# A three-helix minibinder on the paired helices of bacterial TadA

The target is the tRNA(Arg) A34 adenosine deaminase TadA from Bacteria, the enzyme that converts adenosine 34 of that tRNA to inosine.

Target sequence: MITEKDRKYLRKCVALAAAALEKGNSPFGSILVSKDGEVLFEDHNRDAGGDNTRHPEFEIAKWAIANLTEDERKESVVYTSGEHCSMCASAHGLAGLGRIVYATSSEQLQEWKEELGAERGMLKGLAVTEVLRDIQLDGPEPELAEAIKALHYEYHRGRTKL

The binder is an 88-residue minibinder.

Starting design: SELERLERKLREFARIAFEEGEEFDSEELAELRRRFGLLAARIHALLAAAEDDEDDPELERRAEELVRRARRVRERILELQEAIRRAQ

Folding the sequences together gives this model.
């Protein structure tokens, strides 16, 4: 269940997603939070240069391996504007990271891309639970999902005509 | 200020949703909702920034109130969309 404390962290992800959009990137933002509630790392999507692997959740997994002990990773929480794709879910699991909290689901994103006529790409849009065993996963959060949806629609309105 | 700009925009969306919204068709409401979503994203980002700045608790309180007002506008837009759906 998503708590008010979780919503506080998800709002940071909304802010990061908005910043990504301002820079021409897909509007995704994510943060890594310690068991004590400290934001250890934050990032947003950086795909504007053509590298579609520059996902914040992927960078979080790499950062956590380089900077945290195995126990610290296990006890941490990743908050994200959008549920991990298959690449990021795999990295999360291999990094031994803990709980995931997301504002928008992979299913929601696929529905929006269909409405917008956006290209589907090679990934099937699987839920994290279809990739990982025994993961603690909470989402979506309806109010913040609406805000995130608007960012995605803004991003695609400028791109669907090319 | 950013808070004052967002507050003025929110007031206009509220006026539209509560005073004019029943005259909108399905497409107009969907567009209103999408435009409102962009404002909502900025309001949530403002609150996130205010929550990080422990030196300005008044900004945090005002941003929290703005989020609560935005929630009511969102709920109104959803009600309008539901009313059209039921009439079909």
């Amino acid at each position: 269940m998503i708590t008010e404390k979780d919503r506080k962290y998800l709002r940071k992800c909304v802010a990061l997603a908005a910043a990504a959009l301002e820079k021409g990137n897909s509007p995704f933002g994510s943060i890594l939070v310690s068991k004590d509630g400290e934001v250890l790392f934050e990032d947003h999507n950086r795909d504007a240069g053509g590298d579609n692997t520059r996902h914040p959740e992927f960078e979080i997994a790499k950062w956590a391996i380089a900077n945290l002990t195995e126990d610290e990773r296990k006890e941490s929480v990743v908050y994200t504007s959008g549920e991990h794709c298959s690449m990021c879910a795999s990295a999360h699991g291999l990094a031994g990271l803990g709980r995931i909290v997301y504002a928008t689901s992979s299913e929601q994103l696929q529905e929006w891309k269909e409405e917008l006529g956006a290209e589907r790409g090679m990934l099937k849009g699987l839920a994290v639970t279809e990739v990982l065993r025994d993961i603690q996963l909470d989402g979506p959060e309806p109010e913040l999902a609406e805000a995130i949806k608007a960012l995605h629609y803004e991003y695609h309105r400028g791109r669907t005509k090319l | 200020s950013e808070l004052e700009r967002l507050e003025r925009k929110l007031r206009e969306f509220a006026r539209i949703a509560f005073e004019e919204g029943e005259e909108f068709d399905s497409e107009e409401l969907a567009e209103l909702r999408r435009r409102f979503g962009l404002l909502a994203a900025r309001i949530h980002a403002l609150l996130a920034a205010a929550e990080d700045d422990e030196d300005d608790p008044e900004l945090e309180r005002r941003a929290e109130e703005l989020v609560r007002r935005a929630r009511r506008v969102r709920e109104r837009i959803l009600e309008l969309q539901e009313a059209i759906r039921r009439a079909q």

Every structure and every outcome described here was computed, not measured in a laboratory.

The site lies on two stretches of target helix, one running from Lys8 to Ala15 and the other from Glu143 to Arg157. Small and greasy residues (Val14, Ala15, Ala147, Ala150, Leu151) sit among charged ones: Lys8, Arg11, Lys12 and Arg157 are positive, while Glu143, Glu146 and Glu154 are negative.

The binder met this surface mostly with its second helix. Leu38, Ala41 and Ala45 covered greasy target residues, His44 sat against Arg11, Glu143 and Leu144, and Leu47 and Ala48 lay along Arg11. Around them, binder Arg33 paired with Glu146, Arg42 with Glu22, Glu51 with Arg11 and Asp52 with Lys12. From the third helix, Arg71 and Arg74 reached Glu143.

## 1. Glutamate 31 to aspartate, alanine 41 to serine

This candidate, with both changes on the second helix, was inferior by the score to the starting design, which remained the working design. Glu31 had only grazed the target's Arg157, and the shorter Asp31 lost even that. Ser41 kept Ala41's contacts with Ala147 and Leu151. A polar group facing greasy residues may have cost something, but the pair cannot be separated.

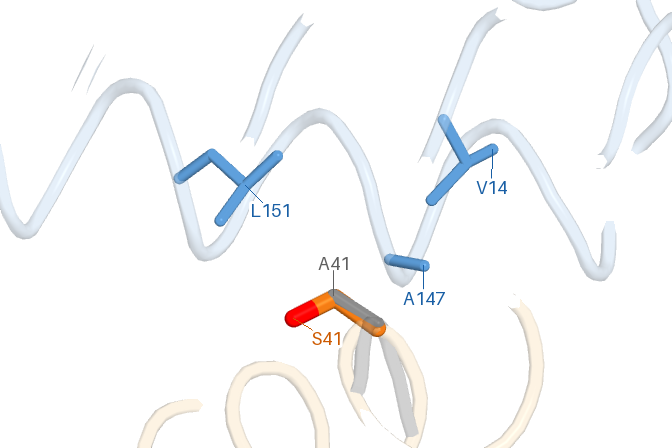
Alanine 41 to serine, with the old side chain in gray, the new one in orange and target residues Val14, Ala147 and Leu151 in blue. Throughout, dashed lines are the polar contacts of just the one model drawn; the text goes by what most predictions agree on, which may be fewer bonds.

## 2. Serine 26 to proline, isoleucine 84 to leucine

The calculation saw practically no difference between this candidate and the working design, which was kept. Position 26 is at the start of the second helix and position 84 is on the third. Neither touched the target steadily before or after, which fits the flat result.

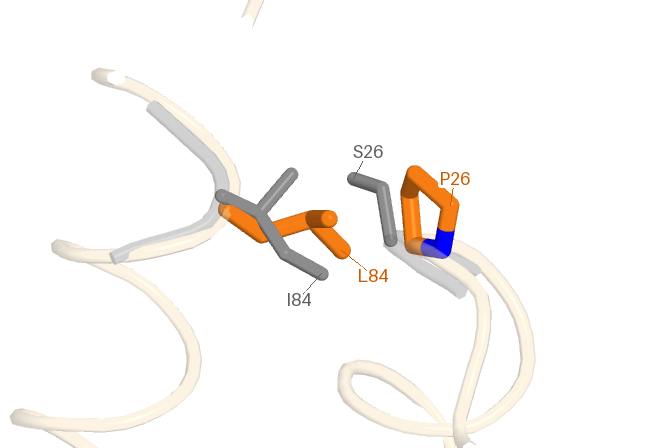
Serine 26 to proline and isoleucine 84 to leucine, with no target residue close enough to be drawn.

## 3. Glutamate 31 to glutamine, glutamate 51 to lysine

The calculation disfavored this candidate, and the working design stood. Gln31 lost the faint contact with the target's Arg157. At position 51, Glu51 had paired with Arg11 and rested on Lys8; Lys51 still touched Lys8 but lost the salt bridge. Placing a positive charge beside a positive patch probably hurt, though the change at 31 came with it.

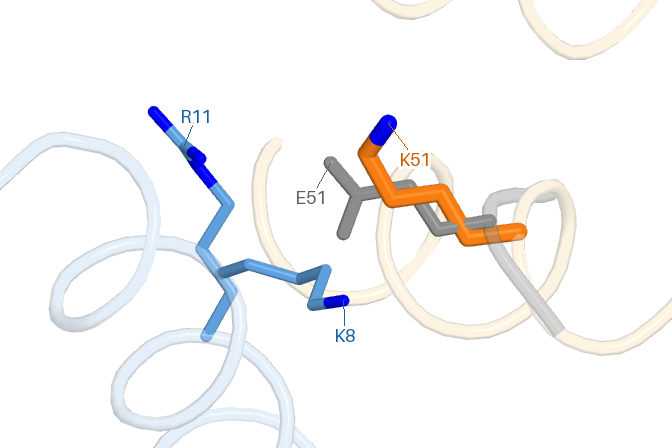
Glutamate 51 to lysine, with target residues Lys8 and Arg11.

## 4. Alanine 41 to phenylalanine, histidine 44 to glutamine

This candidate scored below the working design, so neither change was carried forward. Phe41 reached more of the target than alanine had, adding Val14 and Ala18 to Ala147 and Leu151. Gln44 made hydrogen bonds to Arg11 and to the backbone of Glu143. Elsewhere, however, binder Arg33 left Glu146 and came near Lys149, a like charge, while Leu38 lost Ala150 and Leu151. The larger ring may have pushed these neighbors away, but the two changes were made together.

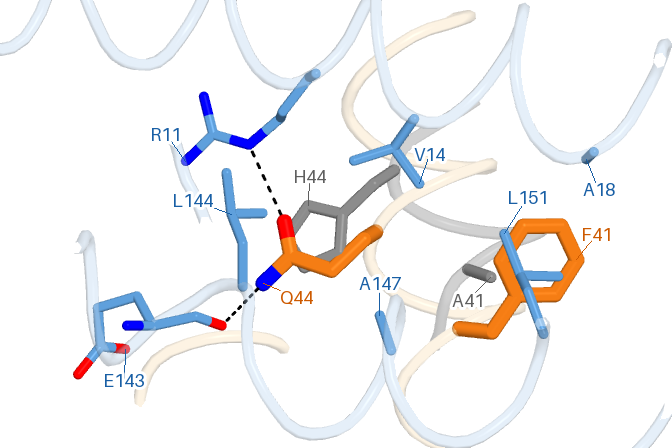
Histidine 44 to glutamine and alanine 41 to phenylalanine, with target residues Arg11, Val14, Ala18, Glu143, Leu144, Ala147 and Leu151.

## 5. Arginine 42 to tryptophan, alanine 45 to asparagine

Predicted binding was far weaker for this candidate, and the working design was retained. Arg42 had formed a salt bridge with the target's Glu22, and Ala45 had sat on Ala15. The model could not place the new complex reliably, so there are no new contacts to read. Tryptophan cannot replace arginine's charge, and asparagine is bulkier and more polar than alanine; either could have contributed.

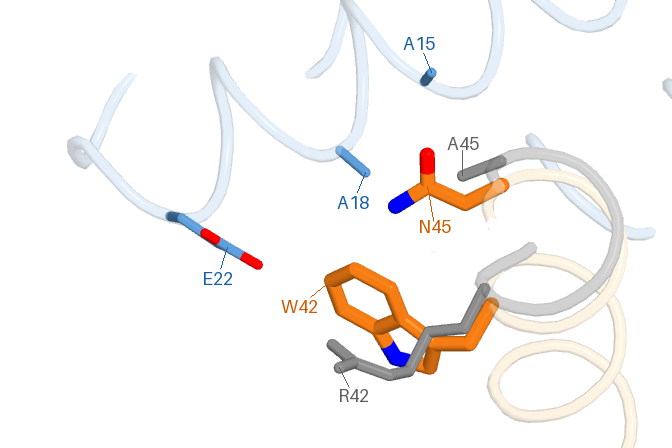
Arginine 42 to tryptophan and alanine 45 to asparagine, with target residues Ala15, Ala18 and Glu22.

## 6. Leucine 38 to tyrosine, valine 67 to proline

Here too the candidate scored far below the working design, which stayed in place. Leu38 had covered Ala150, Leu151 and Glu154 on the target, while Val67, on the third helix, had only brushed Glu143. Again no trustworthy placement emerged. Proline tends to disrupt a helix, so the binder's own fold may have suffered, and the result says little about Tyr38 by itself.

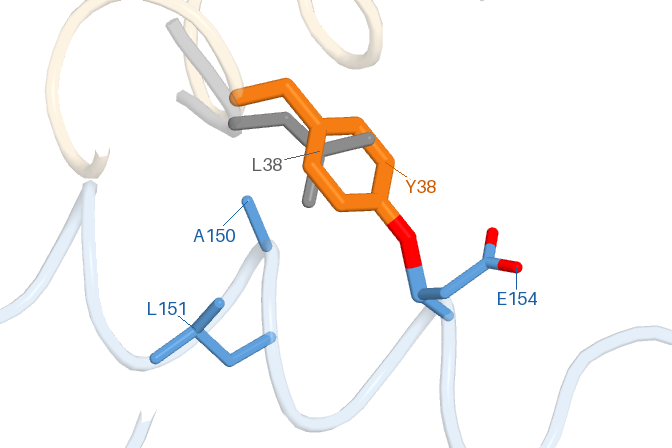
Leucine 38 to tyrosine, with target residues Ala150, Leu151 and Glu154.

## 7. Arginine 74 to phenylalanine

This single change on the third helix was expected to hurt, and the working design did not move. Arg74 had made a hydrogen bond to the backbone of the target's Pro142 and lain against Glu143 and Glu146. Phe74 touched only Glu146. Losing a positive charge next to two acidic residues is a likely reason.

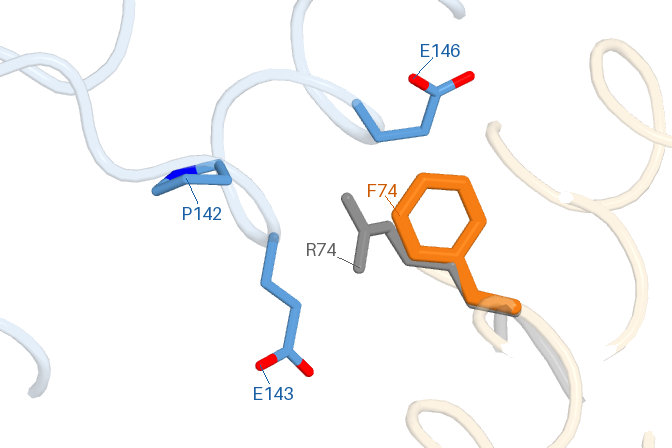
Arginine 74 to phenylalanine, with target residues Pro142, Glu143 and Glu146.

## 8. Leucine 78 to methionine

By the score, this candidate was level with the working design, which was left unchanged. Residue 78 is on the third helix and had no steady contact with the target as either leucine or methionine. One greasy side chain simply took the place of another away from the interface.

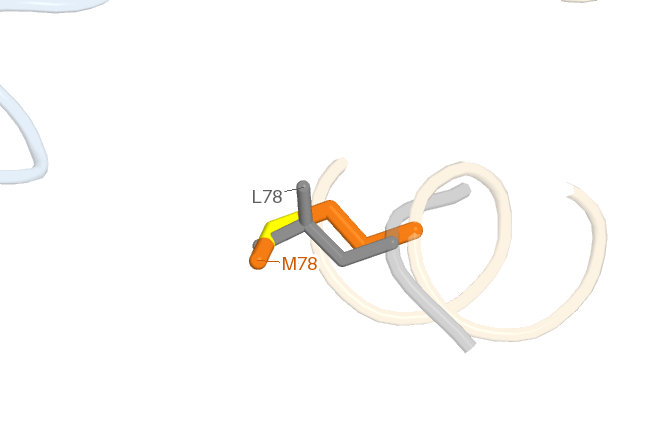
Leucine 78 to methionine, with no target residue close enough to be drawn.

## 9. Histidine 44 to phenylalanine, valine 67 to asparagine

This candidate was superior by the score and became the working design, with both changes carried forward. Phe44 kept histidine's contacts with the target's Arg11, Glu143 and Leu144 and added Val14 and Ala147. Asn67 lost Val67's slight touch on Glu143. The wider greasy contact of Phe44 is the likelier source of the gain, although the pair was never split.

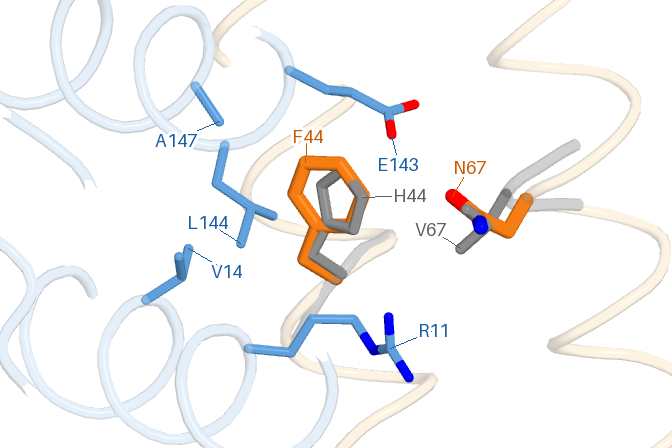
Histidine 44 to phenylalanine and valine 67 to asparagine, with target residues Arg11, Val14, Glu143, Leu144 and Ala147.

## 10. Arginine 74 to phenylalanine, with phenylalanine 44 in place

Repeated on the new working design, this change made no real difference to the score and was not adopted. Arg74 now touched only the target's Glu143, without the earlier hydrogen bond, and Phe74 touched Glu146 instead. With less to lose at this position, a smaller penalty is reasonable.

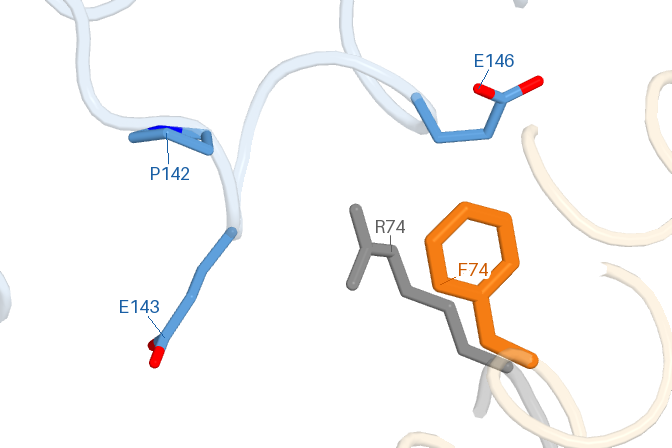
Arginine 74 to phenylalanine in the later design, with target residues Pro142, Glu143 and Glu146.

## 11. Alanine 41 to valine, leucine 47 to histidine

The calculation strongly disfavored this candidate, and the working design was kept. Val41 touched the target's Ala147 as well as Leu151, where Ala41 had touched only Leu151. His47 stayed on Arg11 and gained a hydrogen bond to it, while binder Arg74 lost Glu143. The local contacts look no poorer, so they do not explain so large a drop.

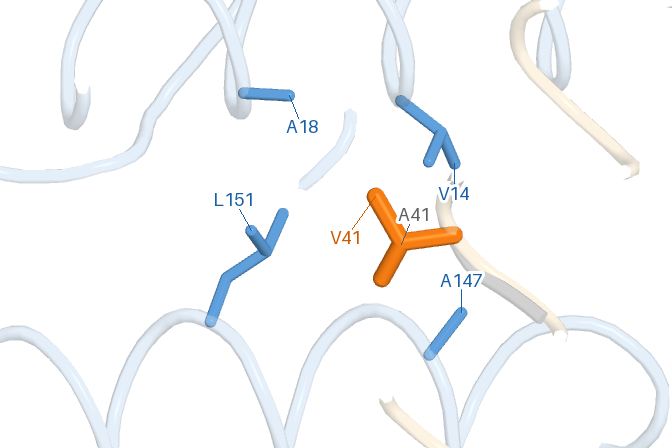
Alanine 41 to valine, with target residues Val14, Ala18, Ala147 and Leu151.

## 12. Alanine 41 to valine, phenylalanine 44 to methionine

Predicted binding was again much weaker, and the working design held. Val41 gained the target's Val14 and Ala147, while Met44 kept most of phenylalanine's contacts but lost Glu143. Methionine lacks the aromatic ring, which may matter beside Arg11, yet the contacts alone do not account for the size of the loss, nor do they divide it between the changes.

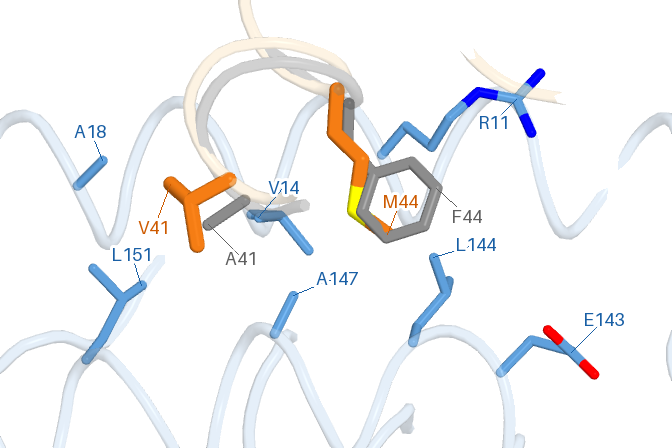
Phenylalanine 44 to methionine and alanine 41 to valine, with target residues Arg11, Val14, Ala18, Glu143, Leu144, Ala147 and Leu151.

## 13. Leucine 10 to valine

This candidate matched the working design closely in score and was set aside. Residue 10, on the first helix, touched no target residue steadily in either form. Elsewhere, binder Arg34 gained a salt bridge with Glu154 but also came close to the like-charged Arg157, and Arg74 lost Glu143. Such mixed shifts fit a neutral result.

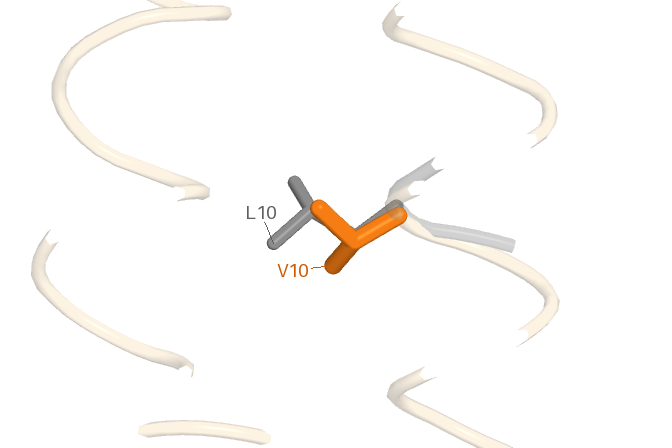
Leucine 10 to valine, with no target residue close enough to be drawn.

## 14. Phenylalanine 44 to glutamine, aspartate 52 to asparagine

This candidate scored far below the working design, which was retained. Gln44 lost the target's Glu143 and Ala147, keeping Arg11, Val14 and Leu144. Asn52 exchanged aspartate's salt bridge with Lys12 for a hydrogen bond. Less greasy contact and a lost negative charge both plausibly hurt, in unknown shares.

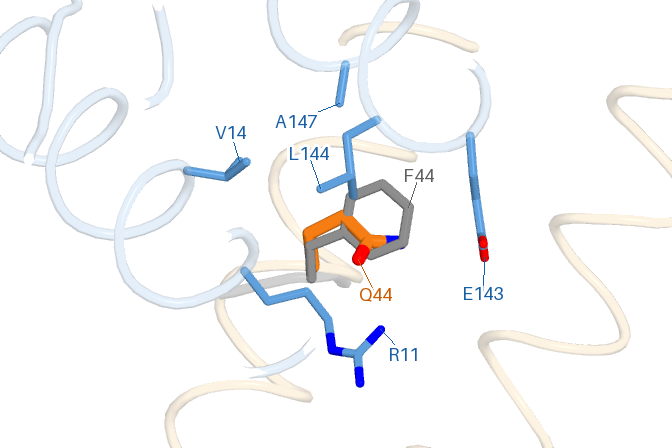
Phenylalanine 44 to glutamine, with target residues Arg11, Val14, Glu143, Leu144 and Ala147.

## 15. Leucine 47 to methionine

The calculation favored this single change, and Met47 entered the working design. Both side chains rested on the target's Arg11, and binder Arg74 lost its contact with Glu143. The listed contacts therefore do not show where the gain came from; methionine's longer, more flexible chain may suit arginine better.

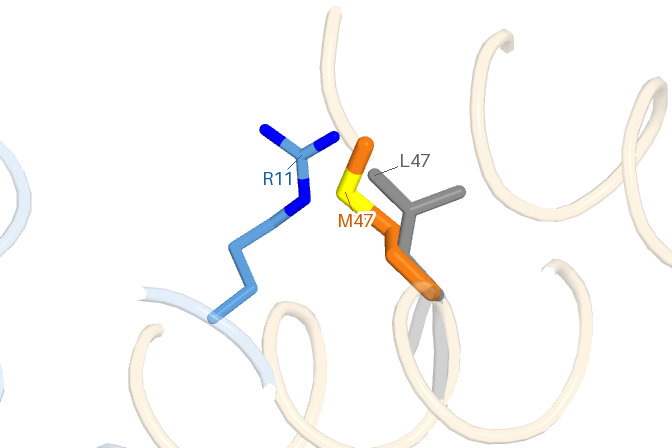
Leucine 47 to methionine, with target residue Arg11.

## 16. Glutamate 23 to glycine, arginine 34 to tyrosine

This candidate was superior by the score, and both changes joined the working design. Gly23, on the first helix, had no steady target contact, and neither had Glu23. Arg34 had touched only the target's Tyr153; Tyr34 covered Ala150, Tyr153, Glu154 and Arg157 and made a hydrogen bond to Glu154. An aromatic side chain with a polar end seems well matched to this mixed patch, though glycine's share is untested.

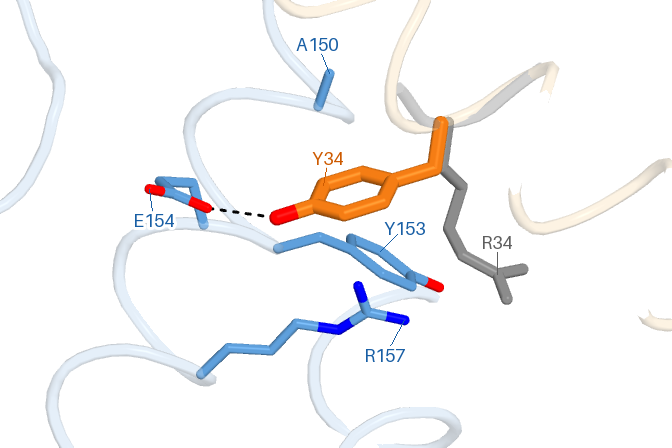
Arginine 34 to tyrosine, with target residues Ala150, Tyr153, Glu154 and Arg157.

## 17. Alanine 41 to phenylalanine, on its own

Predicted binding was far weaker with this change, so Ala41 stayed. Phe41 added the target's Ala18 to Leu151, but binder Leu38 lost Leu151 and Glu154. The likely reason is size: the ring appears to have displaced a neighbor that was already well used.

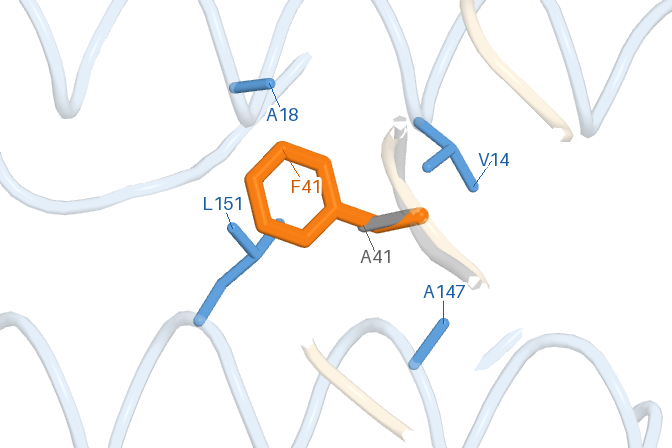
Alanine 41 to phenylalanine, with target residues Val14, Ala18, Ala147 and Leu151.

## The final design

The overall best was the candidate carrying Gly23, Tyr34, Phe44, Met47 and Asn67, predicted to bind far more strongly than the starting design.

Final design: SELERLERKLREFARIAFEEGEGFDSEELAELRYRFGLLAARIFALMAAAEDDEDDPELERRAEELNRRARRVRERILELQEAIRRAQ

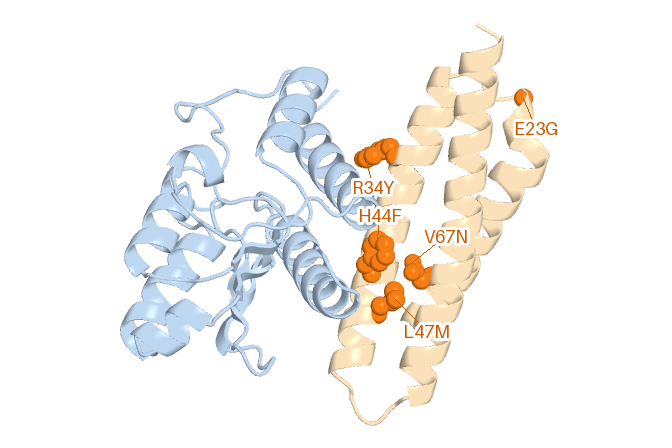
The whole final complex, with the target in pale blue, the binder in pale orange and the side chains that differ from the start as orange spheres.

## What this target wants from a binder

The predictions favor a second helix that is greasy along its middle and charged around it. Position 44 is central: phenylalanine there covers Arg11, Val14, Glu143, Leu144 and Ala147, and the candidates that replaced it with methionine or glutamine scored far lower, though each carried a second change. Position 34 appears to suit tyrosine, and position 47 a flexible greasy side chain, with methionine favored over leucine on its own.

Position 41 should stay small. Phenylalanine alone was strongly disfavored, and every candidate with serine, valine or phenylalanine there lost ground, even when contacts increased. Leu38 and Ala45 are best left alone, although their replacements were tested only in pairs.

Charges should oppose the target's. Acidic residues at 51 and 52 face Lys8, Arg11 and Lys12, and Glu31 pairs with Arg157 in the final model; basic residues at 33 and 71 answer Glu146 and Glu143. Arg74 mattered in the starting design but little once Phe44 was present. What to avoid, then, is bulk at 41, positive charge at 51 and, more tentatively, proline within the third helix. Changes away from the interface, at 10, 26, 78 and 84, made little difference.